The target is a putative transglycosylase from Acetoanaerobium, or possibly one domain of it.

Its binding site spans several helices and loops. Acidic residues such as D43, E48, D49, E50 and E121 line one part, while another runs from N116 and F118 to I139 and the loop bearing S145 and T147.

Target sequence: MKRIMIILFIGLILFLGYKSEPKLLLFIKYPQQYKEYVFKYSDLYQIEDELIFSIIKAESNFYPYAKSKKEAKGLMQIIDKTWSWGCSELESPTMNYYNIEDNIKVGTWYMRKLINEFGSEELAVLAYNAGSGNVNAWISKGYLSDTDYTKWEIPFEESKAYINKVMSYRNKYALIYE

The starting binder has 72 residues and two helices: WRRRRRARKAIRRQVREQRRRVVAVLAAQLNQANQSSSAEQQERNAQQFRRRVQAINQQAQQQADRALAQLD

Modelled complex:
């Protein structure tokens, strides 16, 4: 009797803790690190800051010196081809991948290029990971025509996981920092 | 500054959502047109789709600019 009541009480405490995430823990899990630069370039390029925070979280978890095996670099995991294009178009040849402001500037500029190409943030997020060529091909095959991106037929499992993760993070950022 | 930033974000969000719905319609139309088309016709359909997306982007930008100007 007494032991069963203790077990039920512990189970209730764990259940109540599970159902409510303290607001402080959400701010830790979904940080707005470097927000002065994210706000600056999201305003400049007219992109939701929530989306930019979400890409940074997905790409590097806010680690400015991140480098992948495929040579993607910095906060927004930018590859050399995209970086060189950005430096040329922005007339800023001395930018550095690992500089916090420079990486956010080029990554946010690149998202604007993709949104302009595809007309949709969801398609642009997919192209950020999978490449514009693949996304164009998938659109032509009818894989990406549903209004609900969770129903898209995305051939690359990594890219499918990527868009679902980024969009989930965006929803969290929108709720936490409204 | 924060009040104006939120208002600008709300305007851009509205325009973005309208654009997204139109692009989804265009993508569905492209898929339907391609189902009975040769590879050559499919490429022409894709080029038309891209041109229509560019036109929608221009319209959305103009709509946003007008709405943002009225905010001032």
């Amino acid at each position: 009797m007494k032991r069963i009541m203790i077990i039920l009480f512990i189970g209730l405490i764990l259940f109540l803790g599970y159902k409510s995430e303290p607001k402080l823990l959400l701010f830790i899990k979904y940080p707005q690190q470097y927000k002065e630069y994210v706000f600056k370039y999201s305003d400049l390029y007219q992109i939701e800051d929530e989306l930019i925070f979400s890409i940074i979280k997905a790409e590097s978890n806010f680690y400015p010196y991140a480098k992948s095996k495929k040579e993607a670099k910095g906060l927004m995991q930018i590859i050399d081809k995209t970086w060189s294009w950005g430096c040329s178009e922005l007339e800023s040849p001395t930018m550095n991948y690992y500089n916090i402001e420079d990486n956010i500037k080029v990554g946010t500029w690149y998202m604007r290029k993709l949104i302009n190409e595809f007309g949709s943030e969801e398609l642009a997020v997919l192209a950020y990971n999978a490449g514009s060529g693949n996304v164009n091909a998938w659109i032509s095959k009818g894989y990406l025509s549903d209004t609900d991106y969770t129903k898209w037929e995305i051939p690359f499992e990594e890219s499918k996981a990527y868009i679902n993760k980024v969009m989930s993070y965006r929803n969290k950022y929108a709720l936490i920092y409204e | 500054w924060r009040r104006r930033r939120r208002a600008r974000k709300a305007i851009r969000r509205q325009v973005r959502e309208q654009r997204r719905r139109v692009v989804a319609v265009l993508a569905a139309q492209l898929n339907q047109a391609n189902q009975s088309s040769s590879a050559e016709q499919q490429e022409r359909n894709a080029q038309q789709f891209r041109r229509r997306v560019q036109a929608i982007n221009q319209q959305a930008q103009q709509q946003a600019d007008r709405a943002l100007a009225q905010l001032d």

All structures and outcomes here come from computer predictions, and none has been measured in the lab.

## A24R

The binder's A24, on helix 1, rests against target T147. What is the predicted binding verdict on A24R?

Result: Unfavorable, with much weaker binding predicted.

The variant has no reliable binding pose, so its contacts can't be read. Arginine may be too large for a spot that alanine occupies.

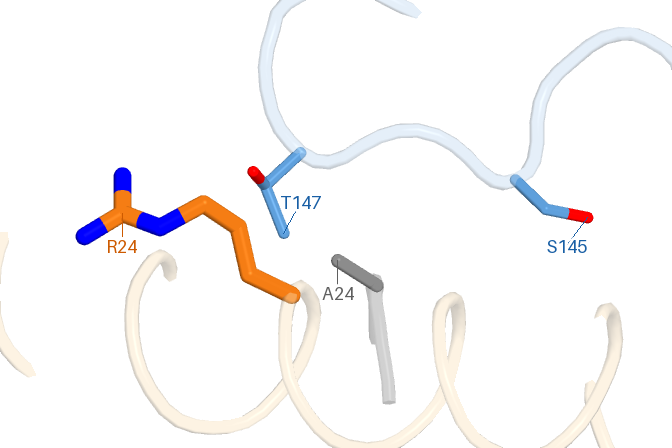
A24R near target S145 and T147, with the old side chain gray, the new one orange and target residues blue. In every panel, a dashed line is a polar contact in that particular model; some don't hold up in repeat predictions, and the text doesn't count them.

## R20L/V53Q

Binder R20 hydrogen-bonds to the backbone of target T147, and V53, on helix 2, packs against target F118. Which should bind more strongly, R20L/V53Q or the starting design?

Result: The starting design, by a wide predicted margin.

Again, no dependable pose emerges. Leucine cannot make arginine's side-chain hydrogen bond, and glutamine puts a polar group beside an aromatic ring. Either could be responsible.

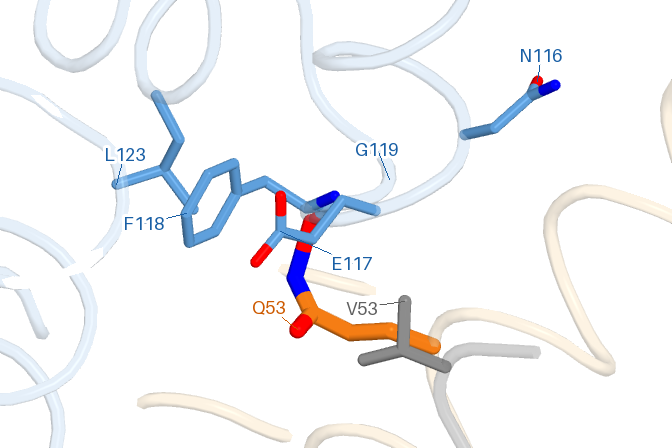
V53Q beside target residues N116 to G119 and L123.

## A46M

On binder helix 2, A46 only grazes target S140. Is A46M predicted to bind better, worse or the same?

Result: Better, so A46M is carried forward.

Methionine reaches target N136 and I139, and its flexible, nonpolar side chain probably fills space that alanine left empty. Elsewhere, binder Q54 gains a hydrogen bond to the backbone of target N116, while R12 and N57 lose packing.

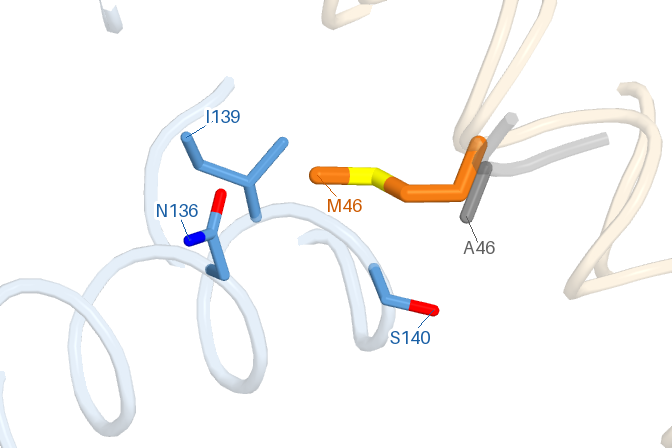
A46M with target N136, I139 and S140.

## R5K/R13N/Q54K

Binder R5 lies against target F39 and forms salt bridges with D43 and D49. R13 pairs with target E48, and Q54 bonds to the target backbone at N116. Is R5K/R13N/Q54K harmful or helpful?

Result: Harmful, according to the prediction.

Neither lysine holds a lasting contact, and N13 only brushes target E48. Lost charge pairing is a plausible cause, though the substitutions can't be separated.

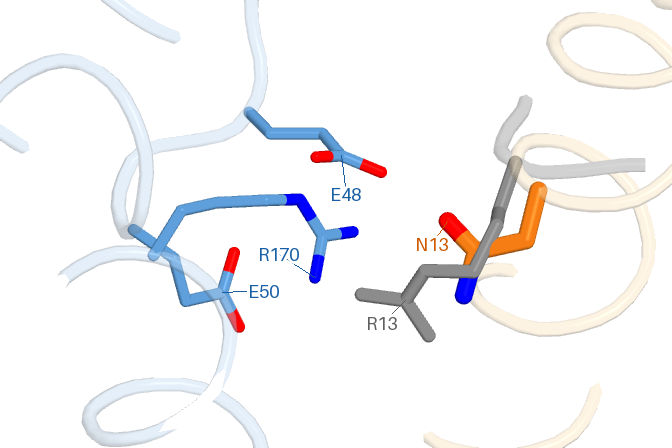
R13N near target E48, E50 and R170.

## M46Y/Q61N

Binder M46 sits against target N136 and I139, while Q61 hydrogen-bonds to target Q46. How does M46Y/Q61N compare with the best design so far?

Result: It is predicted to underperform badly.

Tyrosine keeps the packing and adds a hydrogen bond to target N136, but the shorter N61 loses hold of Q46. That loss, or an awkward fit for the rigid ring, may explain the drop.

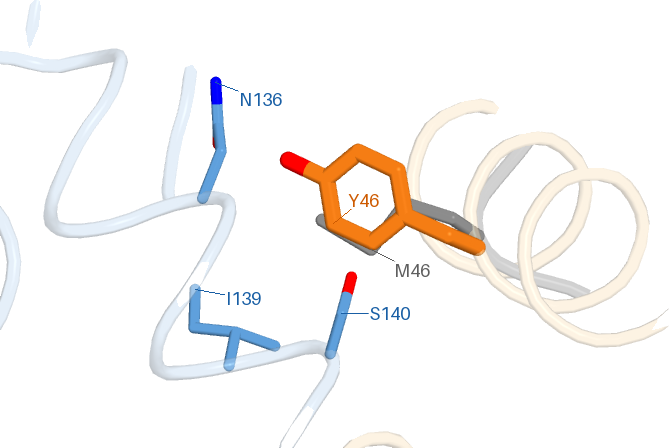
M46Y with target N136, I139 and S140.

## R20D/A24F/Q32E

Binder R20 touches target S120 and bonds to the T147 backbone. A24 also meets T147, and Q32 has no stable partner. What is the predicted consequence of R20D/A24F/Q32E?

Result: Decline, and a steep one.

D20 gives up the hydrogen bond and brings negative charge near target E122. F24 contacts target S120, T147 and W152, while E32 stays unengaged. Charge repulsion is a suspect, as is bulk at position 24, which would fit A24R too.

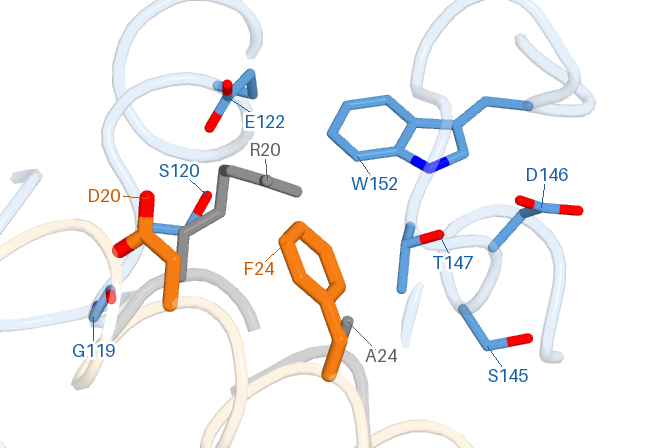
A24F and R20D with target S120, E122, T147 and W152 among the surrounding residues.

## V23L

The binder's V23 lies against target G119. What's the verdict on V23L?

Result: Unfavorable, with weaker binding expected.

Leucine still meets G119, but binder R13 loses its salt bridge to target E48 and Q54 its backbone bond, despite new contacts from R5 and R12. Glycine allows a close approach, so a longer side chain may nudge the binder out of position.

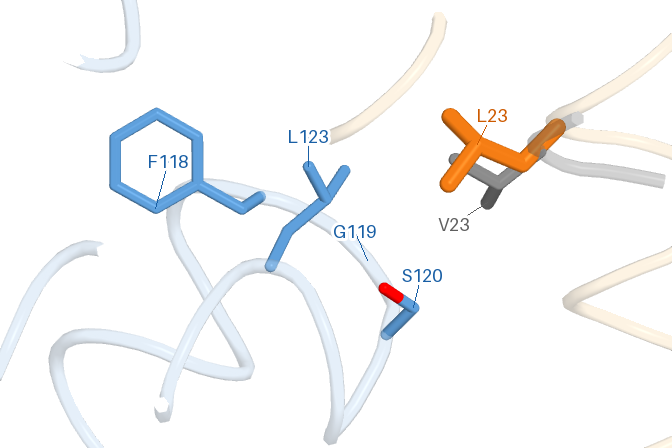
V23L beside target F118, G119, S120 and L123.

## N57H

Binder N57 hydrogen-bonds to the backbone of target N116. Which ranks higher for predicted binding, N57H or the best design so far?

Result: The best design so far, by a long way.

Histidine hydrogen-bonds to target R112 and N116 and packs against N116, so the contacts don't explain the loss. Perhaps the ring is hard to accommodate.

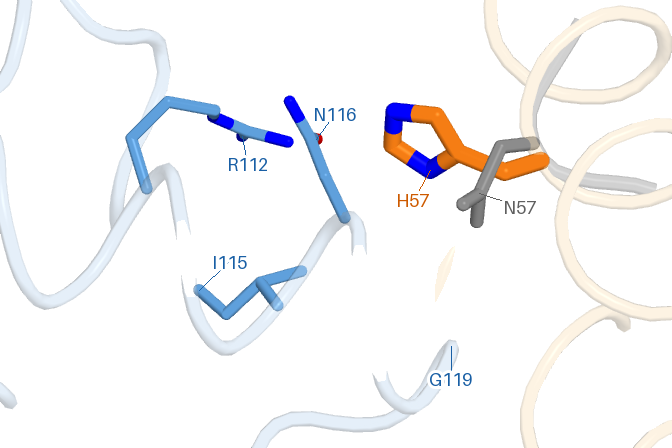
N57H with target R112, I115, N116 and G119.

## R16K

Binder R16 packs and forms salt bridges with target E48 and E121, close to the positively charged R170. Should R16K be better, worse or the same?

Result: Worse, in the prediction.

Lysine preserves the salt bridges and remains near R170, but no longer packs against E48. Keeping the charge is evidently not enough, though the cause is uncertain.

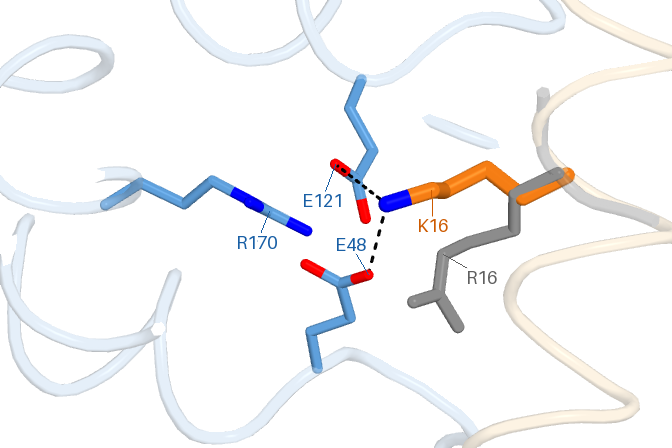
R16K among target E48, E121 and R170.

## R12L/V22A/A28Q

On binder helix 1, R12 skims target D43, V22 has no consistent partner, and A28 just reaches target S145. Does R12L/V22A/A28Q help or harm?

Result: It apparently helps predicted binding, and all three substitutions are kept.

L12 settles against target Q46 and Q28 against S145, while A22 remains unengaged. Binder R8 and D65 gain hydrogen bonds to the target's D43 backbone and Q46, respectively, and N57 packs on N116 again. Snugger seating seems likely, but no single substitution can take the credit.

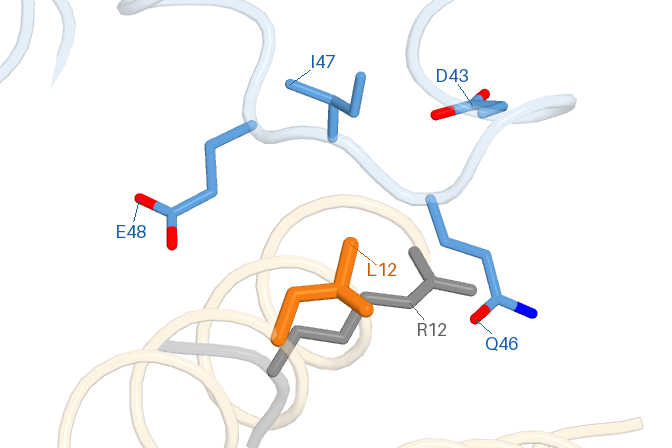
R12L near target D43, Q46, I47 and E48.

## F49V/D65H

On binder helix 2, F49 presses against target I139 and D65 hydrogen-bonds to target Q46. How does F49V/D65H measure up to the best design so far?

Result: It is predicted to fall far short.

Valine no longer holds I139, and histidine makes only glancing contact with Q46. Binder Q61 also loses its bond to Q46. Weakening both ends of the helix's footprint probably accounts for the decline.

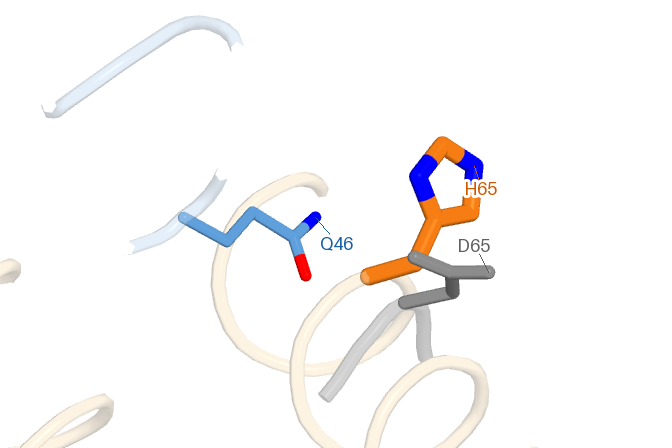
D65H beside target Q46.

## R13I/R16Q/F49N

Binder R13 and R16 form salt bridges with target E48, R16 also pairs with E121, and F49 covers target I139. What verdict describes the predicted effect of R13I/R16Q/F49N?

Result: Decline, a large one.

I13 and Q16 touch target E48 and E121, respectively, without charge pairing. N49 loses I139, as does binder M46. Stripping that hydrophobic contact may matter, as with F49V, but the lost salt bridges confound the comparison.

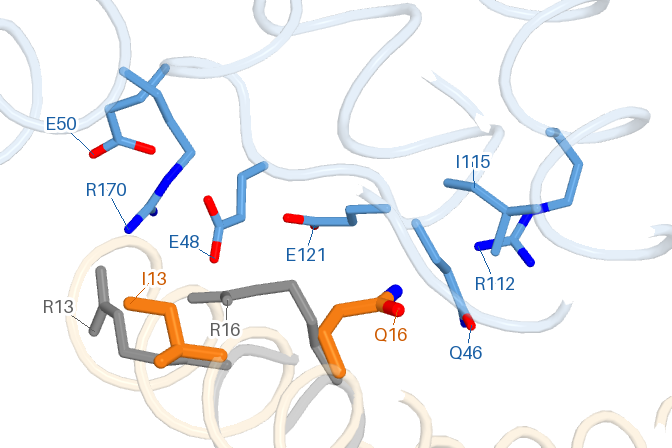
R16Q and R13I with target E48, E50, E121 and R170 among their neighbors.

## R19A/N31Y

Binder R19 lies against target G119 and bonds to its backbone, despite the like charge of target R112 nearby. N31 touches target G142. What's the verdict on R19A/N31Y?

Result: Unfavorable, with weaker computed binding.

Alanine hardly reaches G119, while tyrosine contacts target K141 and G142. Binder M46 also slips off target I139 and S140. These losses may outweigh any relief from charge repulsion.

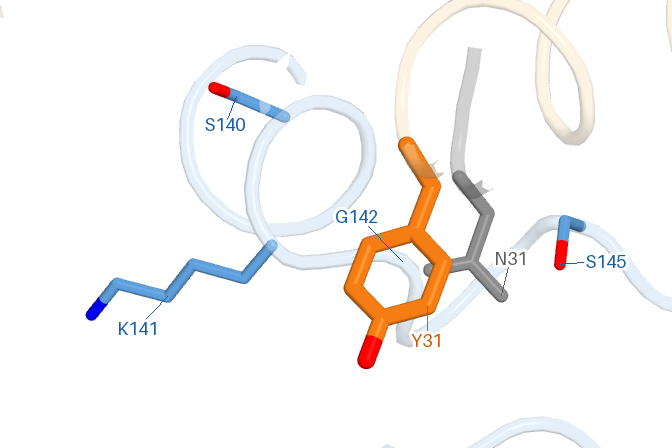
N31Y near target S140, K141, G142 and S145.

## R16T

Binder R16 still pairs with target E48 and E121 and now also packs against R170. Which is expected to bind more strongly, R16T or the best design so far?

Result: Neither; they look about equivalent, and R16 stays.

Threonine touches target E121 but makes no salt bridges. Perhaps losing that attraction is offset by escaping repulsion from R170. Lysine, tried on an earlier design, kept the repulsion while packing less than arginine, which could explain its poorer showing.

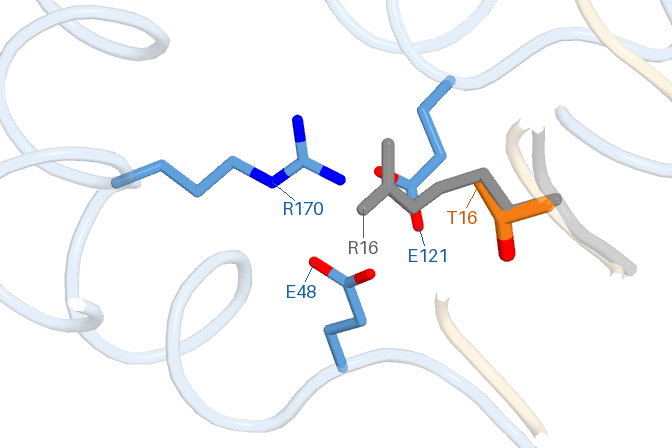
R16T among target E48, E121 and R170.

## A27V/N57V

Binder A27 rests on target S145, while N57 packs against target N116 and bonds to its backbone. Is A27V/N57V predicted to be better, worse or the same?

Result: Better, and both substitutions are kept.

The valines retain the packing partners, although the hydrogen bond at position 57 disappears. Compact nonpolar side chains may fit these spots more closely, but either substitution could supply the gain.

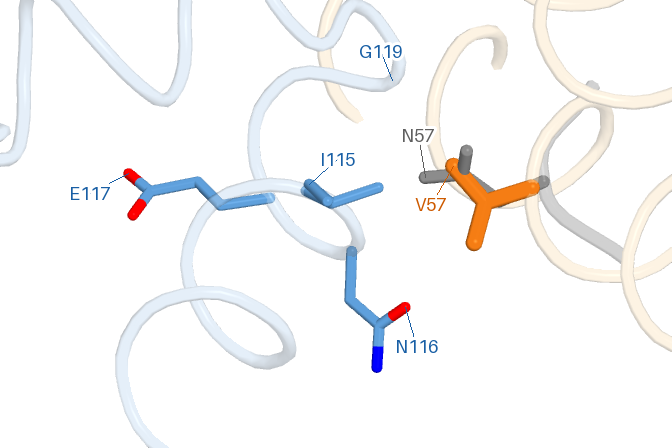
N57V beside target I115, N116, E117 and G119.

## The best design

The best design overall combines R12L/V22A/A27V/A28Q/A46M/N57V. It has a confidently modelled interface and is predicted to bind far better than the start.

Final sequence: WRRRRRARKAILRQVREQRRRAVAVLVQQLNQANQSSSAEQQERNMQQFRRRVQAIVQQAQQQADRALAQLD

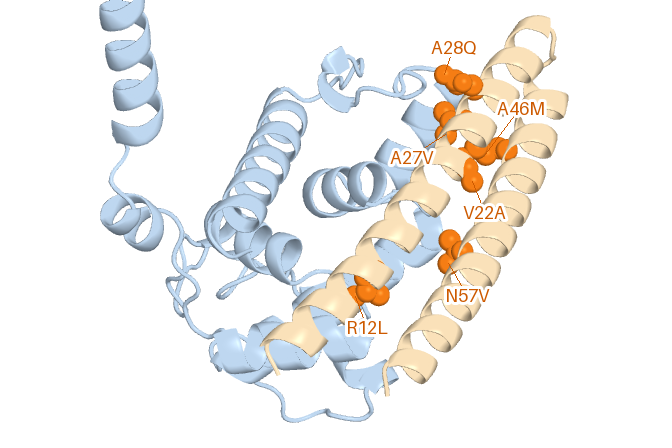
The whole final complex, with the target pale blue, the binder pale orange and side chains that differ from the start as orange spheres.

## What this target wants

The predictions favor positive charge early in binder helix 1, where R5, R8, K9 and R13 meet the target's D43, D49, E50 and E48. Position 16 accepts arginine or threonine, so its salt bridges appear dispensable, although lysine fares worse.

Nonpolar packing carries much of the rest. Binder M46, the only gain isolated by a single substitution, joins L30 and F49 around target I139. V23 meets target G119, V53 meets F118, and the favored combinations place L12 against Q46, V27 against S145 and V57 against N116.

Binder R19, R20, Q61 and D65 look worth keeping for their hydrogen-bonding side chains, though each was changed only alongside other residues. The predictions argue against bulk at binder positions 23 and 24, histidine at 57 and, less certainly, an acid at 20 or a smaller residue at 49. Extra hydrogen bonds alone do not ensure stronger predicted binding.